# Side-chain swaps in a minibinder against a LuxR family regulator

The target was a LuxR family transcriptional regulator from Paenibacillaceae.

Target sequence: MNKQTSFSVEIKDMIRRNGSIKVLLADGDLAWQQRLAMLLESEPDIYLSNIVSTKEEAIRASAQLDVDVMILEMILNSPKRDGLDAAAEILRNKELPIIVLSSIQDPEVMVDAVVAGAVNYITKSNYMDIPVAIREAHRRQSSLHADVATIIRNEIELIKRKELHCMLTPTEKEILQLIGLGYRQTIIRELLGITSNTLKSHVRHITRKFDTRSIREAAEKAKRRGLYDLHYATRFNGTEI

Starting binder sequence: GPMTSQEIFLYAREVASYAKNRLRAGARNPARIARLWQEALAVLNAFPDGALSDEEKLRRVRSVAERLQ

Structure prediction before any mutation:
């Protein structure tokens, strides 16, 4: 039986007048849909406009409905994180605050969600914090949930460090570390057993990789991204100054 | 045929939403509307477990809807 004709028209008129926050929920798990619906319907200023279960429904509903905030799971109807794909597609076409609410606690997944454009990531163990997150997102004043903020920051730092190490050859890393420790290029050539021309070639490649004008600037960028090891100096038998 | 459990759930959600928005819009008898809102929420809360049959859930939601009209 579909009663939406009478109530839904009156609800929409009331919501337009009272300024309730219109929310779209996308989650493929029926029990979680019900749990979140109960939570949101207990909040006087939140209107749950629709509940959808698939990536395709989420994209369609976000385009067709006038919603203020979207709550989105990372896995909807495919184990390949189709919720992340949905977020990317929706945000390509529309400015819509998306809060991820997920059982997934993998730091890389959290970072991927934020990179895709999610304004917040909340684990399902903290689902009671969703109404506050909705209000923050509606005001365009979202901050990452306290439980995940440190995890996400640490993972970003690790990702940037790994990218730096993969980007650089072993010799380029050694040159950058020695520059960062204050060694002059004449000493570096002696320590590494390379010619002036070889060092010049490495310096050119390094400055291109960092998009800098000088090797010293590149070394400063590398230091900020965690290239240097506290024990590097002992590798060269105590000659660190 | 008979409503599915999910159809009953979506109806209960609509009724709860109607009650709360009437209260937020300044209903004449706010204590009565707030009580009806809580009754609709109680039906929604029954879905996570099997405490009530679907027939009983539907009966209760229909009762709330009639009293809201």
């Amino acid at each position: 039986m579909n009663k939406q004709t009478s109530f839904s028209v009156e609800i929409k008129d009331m919501i337009r007048r009272n300024g309730s926050i219109k929310v779209l929920l996308a989650d493929g798990d029926l029990a979680w849909q019900q749990r979140l619906a109960m939570l949101l319907e207990s909040e006087p200023d939140i209107y749950l406009s629709n509940i959808v279960s698939t990536k395709e429904e989420a994209i369609r509903a976000s385009a067709q409905l006038d919603v203020d905030v979207m709550i989105l799971e990372m896995i909807l109807n495919s184990p390949k994180r189709d919720g992340l794909d949905a977020a990317a597609e929706i945000l390509r076409n529309k400015e819509l605050p998306i809060i991820v609410l997920s059982s997934i606690q993998d730091p890389e997944v959290m970072v991927d969600a934020v990179v895709a454009g999610a304004v917040n990531y909340i684990t399902k163990s903290n689902y009671m914090d969703i109404p506050v997150a909705i209000r923050e997102a509606h005001r365009r004043q979202s901050s990452l949930h306290a439980d995940v903020a440190t995890i996400i920051r640490n993972e970003i730092e690790l990702i940037k460090r790994k990218e730096l190490h993969c980007m650089l050859t072993p010799t380029e890393k050694e040159i950058l570390q020695l520059i960062g420790l204050g060694y002059r290029q004449t000493i570096i050539r002696e320590l590494l057993g390379i010619t002036s021309n070889t060092l010049k070639s490495h310096v050119r490649h390094i400055t291109r990789k960092f998009d800098t004008r000088s090797i010293r600037e590149a070394a400063e960028k590398a230091k900020r991204r965690g290239l240097y090891d506290l024990h590097y100096a002992t590798r060269f038998n105590g000659t660190e100054i | 045929g008979p409503m599915t459990s999910q159809e009953i759930f979506l109806y209960a959600r609509e009724v709860a939403s109607y009650a709360k928005n009437r209260l937020r819009a300044g209903a004449r008898n706010p204590a009565r509307i707030a009580r009806l809102w809580q009754e609709a929420l109680a039906v929604l809360n029954a879905f996570p477990d099997g405490a009530l049959s679907d027939e009983e859930k539907l009966r209760r939601v229909r009762s709330v809807a009639e009293r809201l009209q």

All structures and binding effects described here were computed, and only experiments could confirm them.

## Trial 1: N21->Q

N21, in the binder's first helix, lay against target M14 and hydrogen-bonded to target N18. N21->Q gave a better predicted binder and became the best design so far.

Q21 kept both contacts, reached target I15 and added a hydrogen bond to target S20. The extra methylene probably offered more nonpolar surface while letting the amide reach another partner.

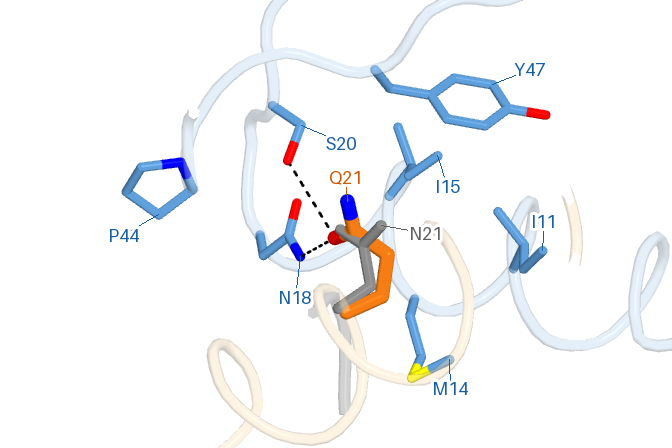
N21->Q near target M14, I15, N18 and S20, with the old side chain gray, the new one orange and target residues blue. Only one of the repeated predictions is pictured each time, with dashes for its possible hydrogen bonds; only those that persist from model to model count as bonds in the text.

## Trial 2: R24->E

Binder R24, also in the first helix, hydrogen-bonded to target S20 and the backbone of N18, and rested against D45. Relative to the best design so far, R24->E greatly weakened the predicted association.

The variant had no reliable docked position and was dropped. Glutamate cannot donate arginine's hydrogen bonds, and its charge was probably unwelcome beside target D45.

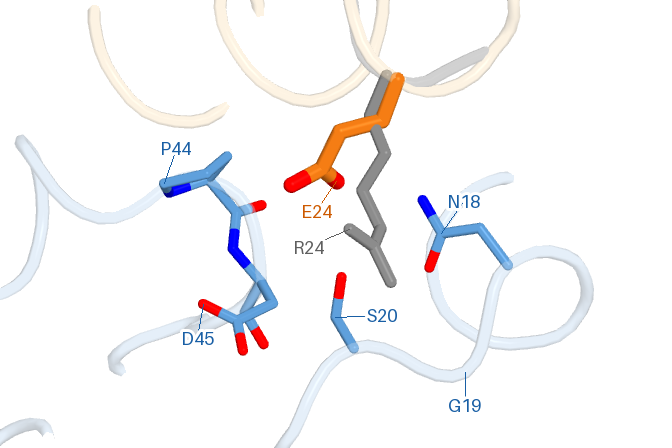
R24->E, overlaid on the earlier design's pose, near target N18, S20 and D45.

## Trial 3: F9->Y/Y18->K

In the first helix, binder F9 met target Q34 and A37, while binder Y18 covered target F7, E10, I11 and M14. Together, F9->Y/Y18->K pushed predicted binding sharply downward.

No dependable complex emerged, and the pair was discarded. Lysine may have covered the largely hydrophobic patch poorly, or the hydroxyl at position 9 may not have fitted; the trial could not separate the two.

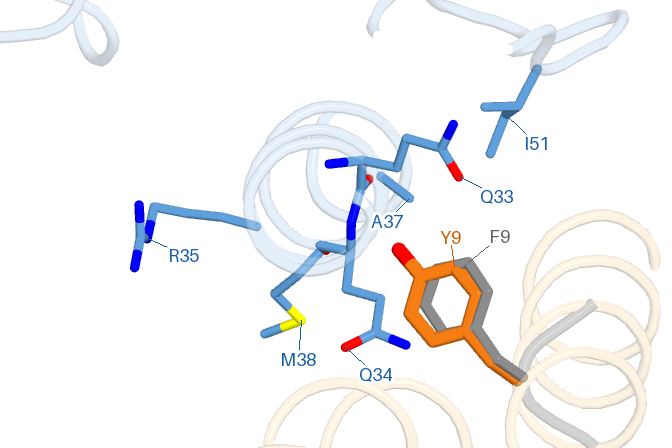
F9->Y, overlaid on the earlier design's pose, near target Q34, A37 and M38.

## Trial 4: E14->Q

Binder E14, in the first helix, lay against target F7 and hydrogen-bonded to its backbone and to S6. Carrying E14->Q, the binder was expected to attach about as firmly as before, so E14 stayed.

Q14 hydrogen-bonded to target S8 instead, and a few binder contacts with target Q4 and T5 disappeared. A neutral polar side chain of the same length apparently served as well as the acid.

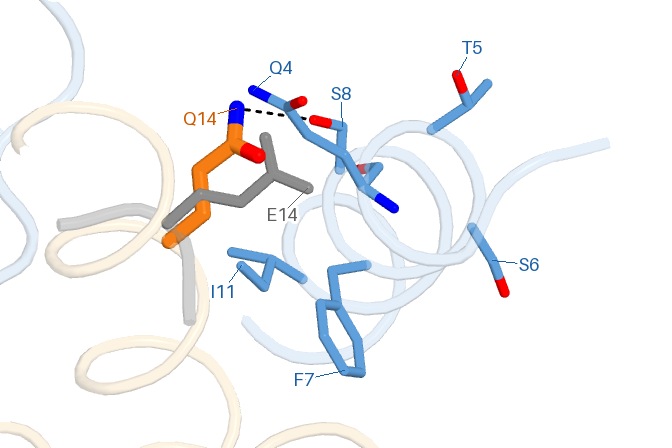
E14->Q near target S6, F7 and S8.

## Trial 5: E14->A

The next swap put alanine in place of the same glutamate, the partner of target S6 and F7. E14->A made a worse predicted binder and was not kept.

A14 touched only target Q4. The peripheral contacts lost here had also been lost with glutamine, so the likelier cause was the absence of a side chain able to hydrogen-bond near the target's N-terminus.

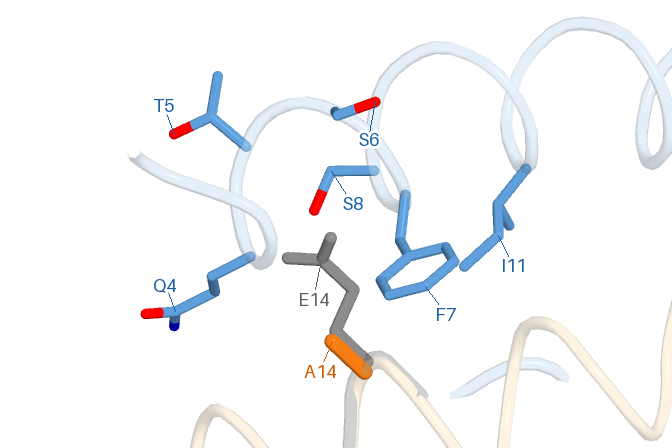
E14->A near target Q4, S6, F7 and S8.

## Trial 6: P48->H

Binder P48, in the second helix, only grazed target A31 and Q34. Compared with the best design so far, P48->H severely weakened the modelled association, and proline stayed.

The variant could not be placed on the target with confidence. Proline's faint contacts did not explain so large a loss, though the bigger, polar ring may have fitted badly against the target helix.

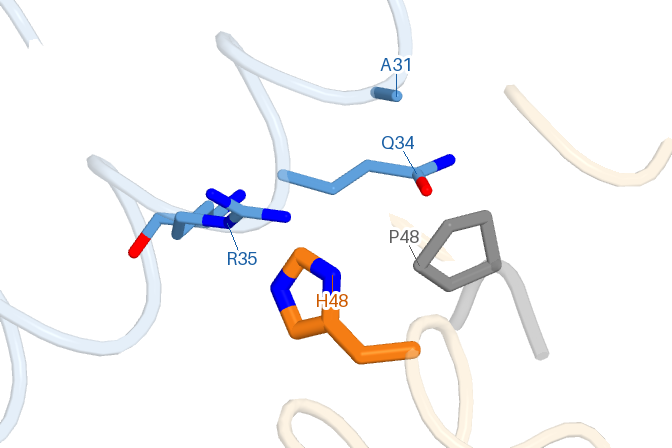
P48->H near target A31, Q34 and R35.

## Trial 7: L10->E

Binder L10, in the first helix, made only glancing contact with target I51. L10->E moved predicted binding upward, and this variant, which also carried Q21, became the best design so far.

E10 had no consistent target partner, so contacts did not account for the gain. A charged residue may simply have suited a largely exposed position better than leucine.

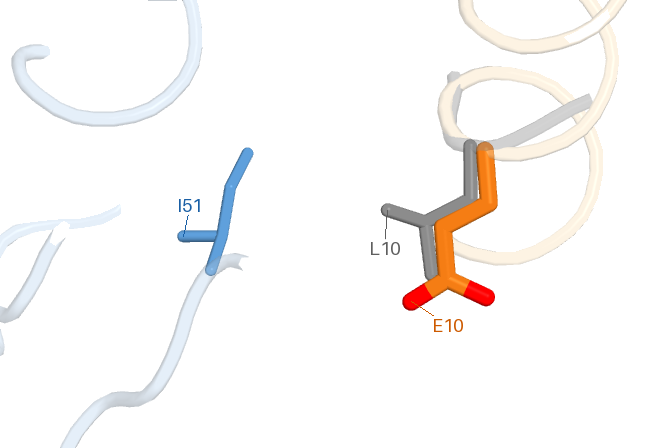
L10->E near target I51.

## Trial 8: R24->I/R62->N

Binder R24 hydrogen-bonded to target N18 and S20 and lay along P44 and D45; binder R62, in the third helix, just brushed target Q4. With R24->I/R62->N, the binder was predicted to attach far less firmly, and neither swap was kept.

I24 touched target N18 and P44 but formed no hydrogen bonds, and N62 had no lasting contact. Losing arginine's polar network at 24 was the likelier cause, though position 62 may have contributed.

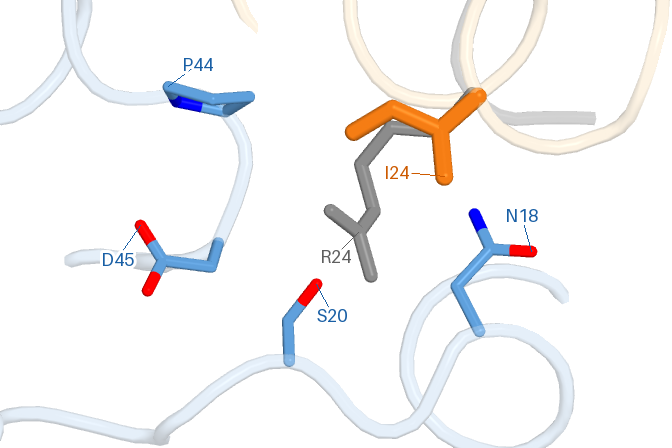
R24->I near target N18, S20, P44 and D45.

## Trial 9: Y11->A

Binder Y11, in the first helix, leaned on target Q4 and T5 and hydrogen-bonded to the T5 backbone. Y11->A brought essentially no change in predicted binding, and tyrosine was retained.

A11 made no regular contact, while hydrogen bonds appeared from binder Q6 to target Q34 and from binder Y18 to target E10. Either these compensated or the tyrosine had contributed little.

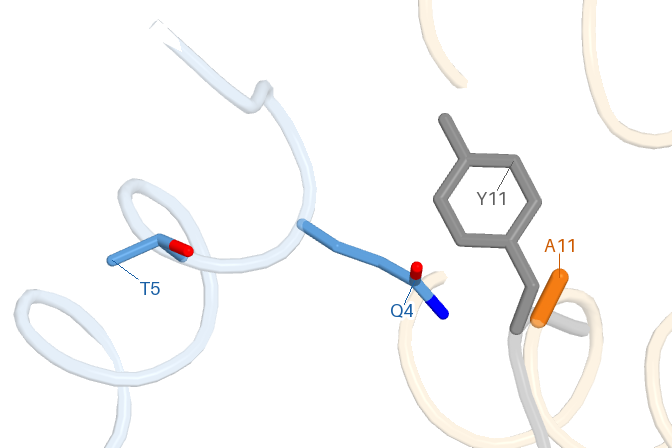
Y11->A near target Q4 and T5.

## Trial 10: K20->L

Binder K20, in the first helix, formed a salt bridge with target E41 and hydrogen-bonded to the backbones of target L40, E41, E43 and I46. Against the best design so far, K20->L drastically weakened the computed association and was rejected.

The leucine variant found no convincing binding position. Lysine's ammonium group probably capped the carbonyls exposed where the target helix turned into a loop, which a hydrocarbon side chain could not do.

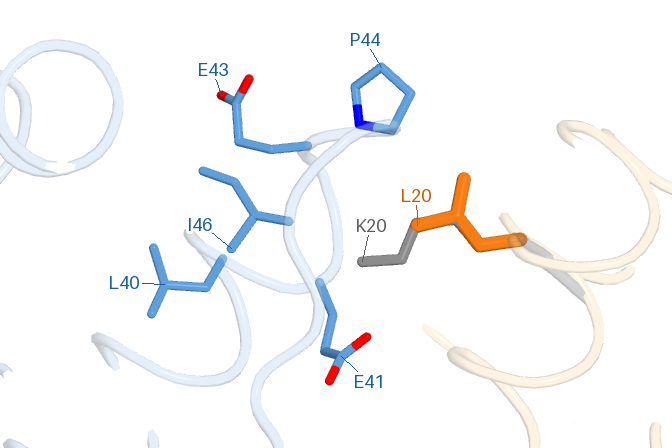
K20->L, overlaid on the earlier design's pose, near target L40, E41, E43, P44 and I46.

## Trial 11: L41->S

Binder L41, in the second helix, nestled against target M38, E41 and S42. L41->S drove predicted binding steeply downward, so leucine stayed.

S41 scarcely reached target E41, and binder R13 lost its salt bridge to that residue, despite a few new contacts elsewhere. Leucine's bulk probably both covered the target helix and kept neighboring interactions aligned.

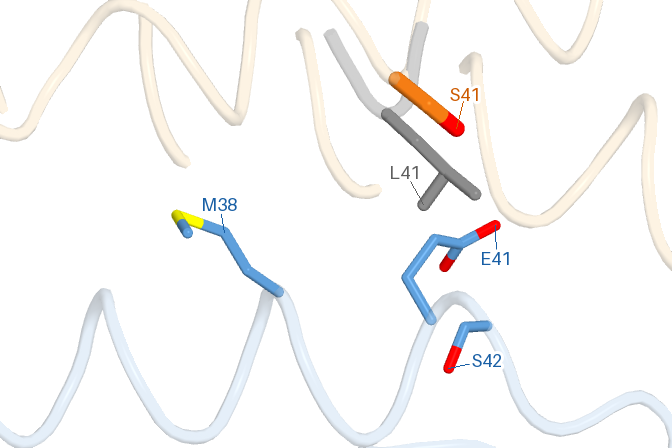
L41->S near target M38, E41 and S42.

## Trial 12: F47->A

Binder F47, in the second helix, lightly touched target Q34. Carrying F47->A, the binder was expected to hold the target less firmly, and the swap was set aside.

A47 had no stable target contact, and binder L41 lost touch with target M38. The ring may have mattered mainly by supporting the binder's own packing.

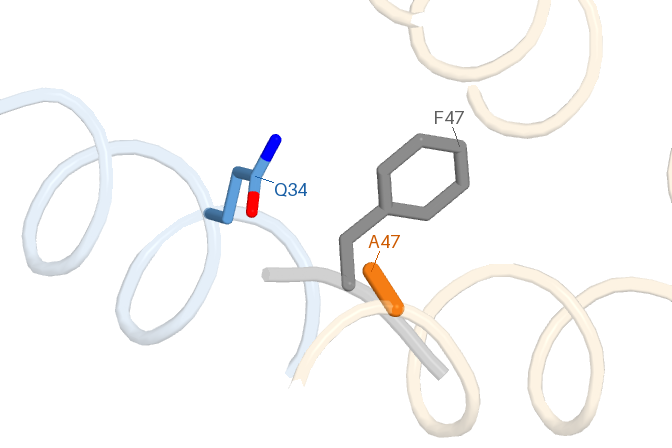
F47->A near target Q34.

## Trial 13: R13->K/F47->N

Binder R13, in the first helix, lay against target E41, L48 and I51, with a salt bridge to E41 and a hydrogen bond to the L48 backbone. Binder F47 skimmed target Q34. R13->K/F47->N produced a much worse predicted binder and was dropped.

K13 kept the packing and backbone bond but lost the salt bridge, while N47 hydrogen-bonded to target Q34. Both swaps may have cost something, since lysine lacks arginine's broad guanidinium group and removing the F47 ring had already been unfavorable.

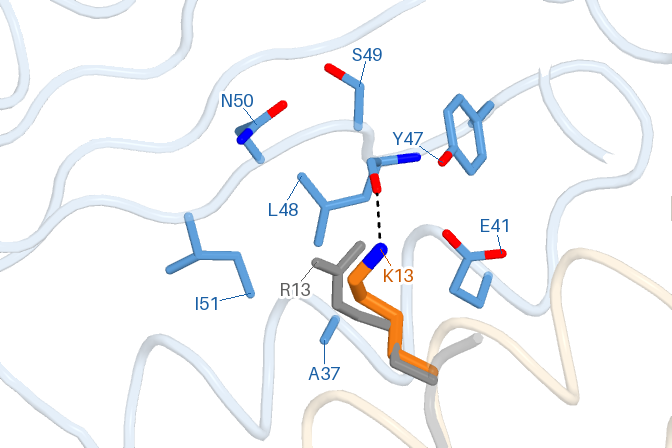
R13->K near target E41, L48 and I51.

## Trial 14: R13->Y

Binder R13, which linked target E41 to the strand residues L48 and I51, was next replaced on its own. Relative to the best design so far, R13->Y greatly weakened the predicted association, and arginine remained.

No trustworthy pose was obtained. Taken with the lysine variant, this suggested that the site needed arginine's ability to reach both an acid and a backbone carbonyl.

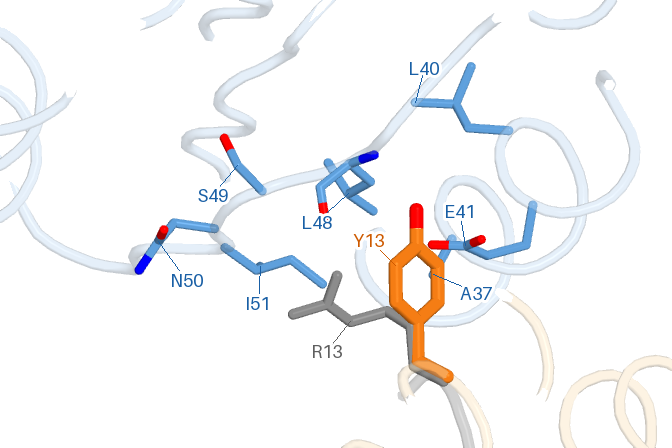
R13->Y, overlaid on the earlier design's pose, near target E41, L48 and I51.

## Trial 15: E14->T/Y18->M

Binder E14 engaged target S6 and F7, and one helical turn away binder Y18 spanned target F7, E10, I11 and M14. E14->T/Y18->M sent predicted binding far downward and was not carried forward.

Neither new residue kept a consistent target contact. Threonine was probably too short and methionine a poor substitute for a flat ring, but their shares of the loss were unresolved.

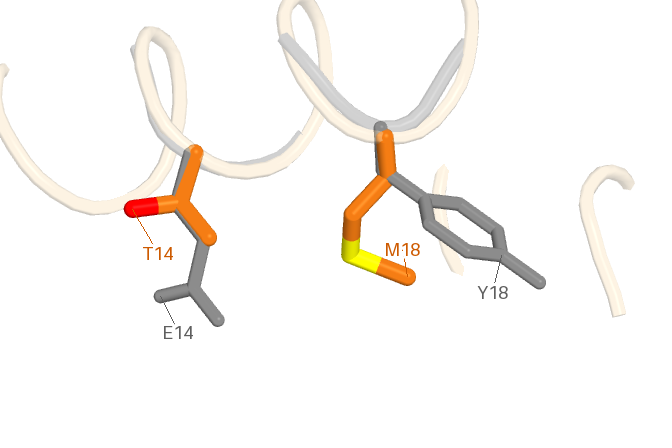
E14->T/Y18->M, with the old binder overlaid on the new pose and no target residue near enough to draw.

## Trial 16: R24->E

This swap was repeated in the design carrying E10, where binder R24 still contacted target N18, S20, P44 and D45. With R24->E, the binder was again expected to attach much less firmly, and the swap was discarded.

The docking was once more uncertain, consistent with an acid being mismatched to target D45 and the nearby hydrogen-bond acceptors.

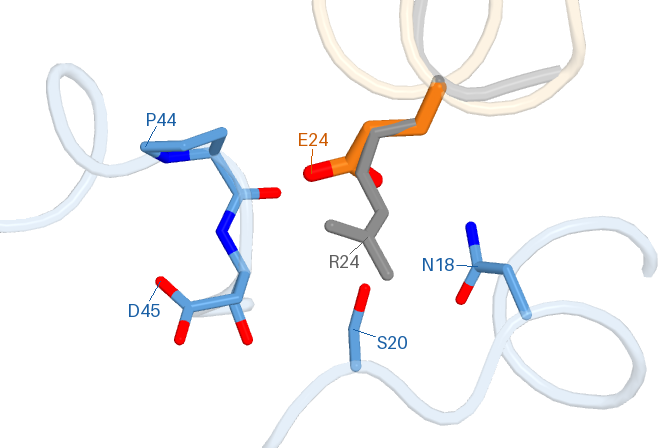
R24->E, overlaid on the earlier design's pose, near target N18, S20, P44 and D45.

## Trial 17: A42->G/P48->V

In the second helix, binder A42 had no regular target partner and binder P48 only grazed target Q34. A42->G/P48->V yielded a better predicted binder, which became the best design so far.

V48 sat more fully against target Q34, G42 made no lasting contact, and a few hydrogen bonds from the first helix were lost. Compact, nonpolar valine may have fitted where histidine had not, but neither swap could be credited alone.

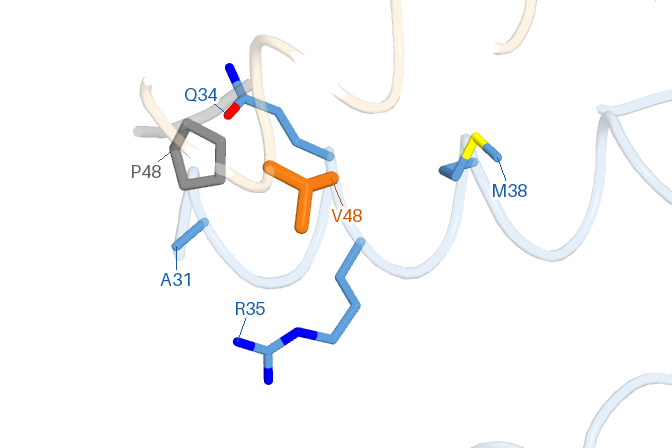
P48->V near target A31, Q34, R35 and M38.

## Trial 18: R24->Y/L41->A

Binder R24 hydrogen-bonded to target N18 and S20 beside P44 and D45, and binder L41 covered target M38, E41 and S42. Compared with the best design so far, R24->Y/L41->A weakened the predicted association and was not adopted.

Y24 preserved the packing without the hydrogen bonds, and A41 only brushed target M38. As with serine at 41, binder R13 lost its salt bridge to target E41. Both swaps plausibly contributed.

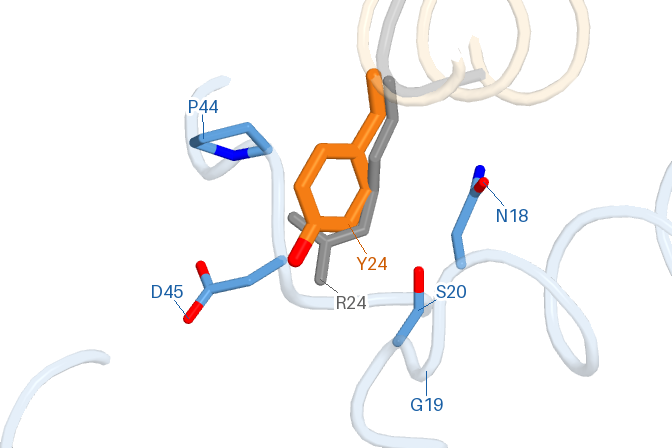
R24->Y near target N18, S20, P44 and D45.

## The resulting design

The best design overall came from trial 17 and carried L10->E/N21->Q/A42->G/P48->V. It was predicted to bind far better than the starting design, with a confidently modelled interface.

Final binder sequence: GPMTSQEIFEYAREVASYAKQRLRAGARNPARIARLWQEALGVLNAFVDGALSDEEKLRRVRSVAERLQ

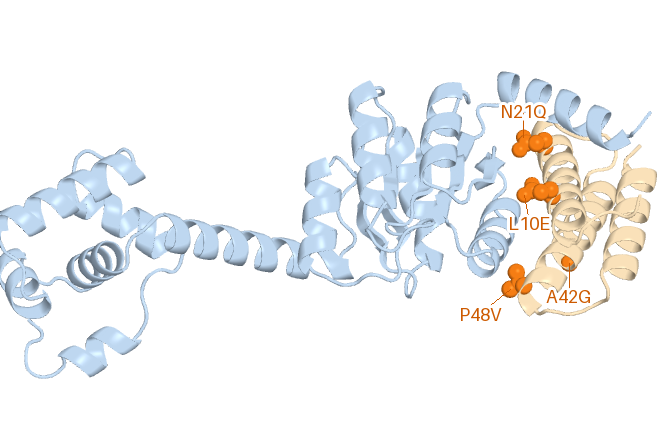
The final complex, with the target pale blue, the binder pale orange and side chains that differ from the start as orange spheres.

## What this target wants from a binder

The predictions favored three basic residues on the binder's first helix: R13 between target E41 and L48, K20 against target E41 and the surrounding backbone, and R24 beside target N18, S20 and D45. Every variant that replaced one fared worse. On the same helix, they favored glutamine at 21 and a long polar residue, glutamate or glutamine, at 14. Binder Y18 over target F7, I11 and M14 also appeared worth keeping, though it was only changed in pairs.

On the second helix, the predictions favored hydrophobic bulk at L41, facing target M38, E41 and S42, and at F47, near target Q34. Valine at 48 was favorable in combination with glycine at 42. At the margins, glutamate was preferred to leucine at 10, and the ring at 11 was dispensable. Binder W37 and L44 lay in the interface but went untested.

The predictions argued against an acid at 24, leucine at 20, tyrosine at 13, histidine at 48, and small side chains at 14, 41 or 47.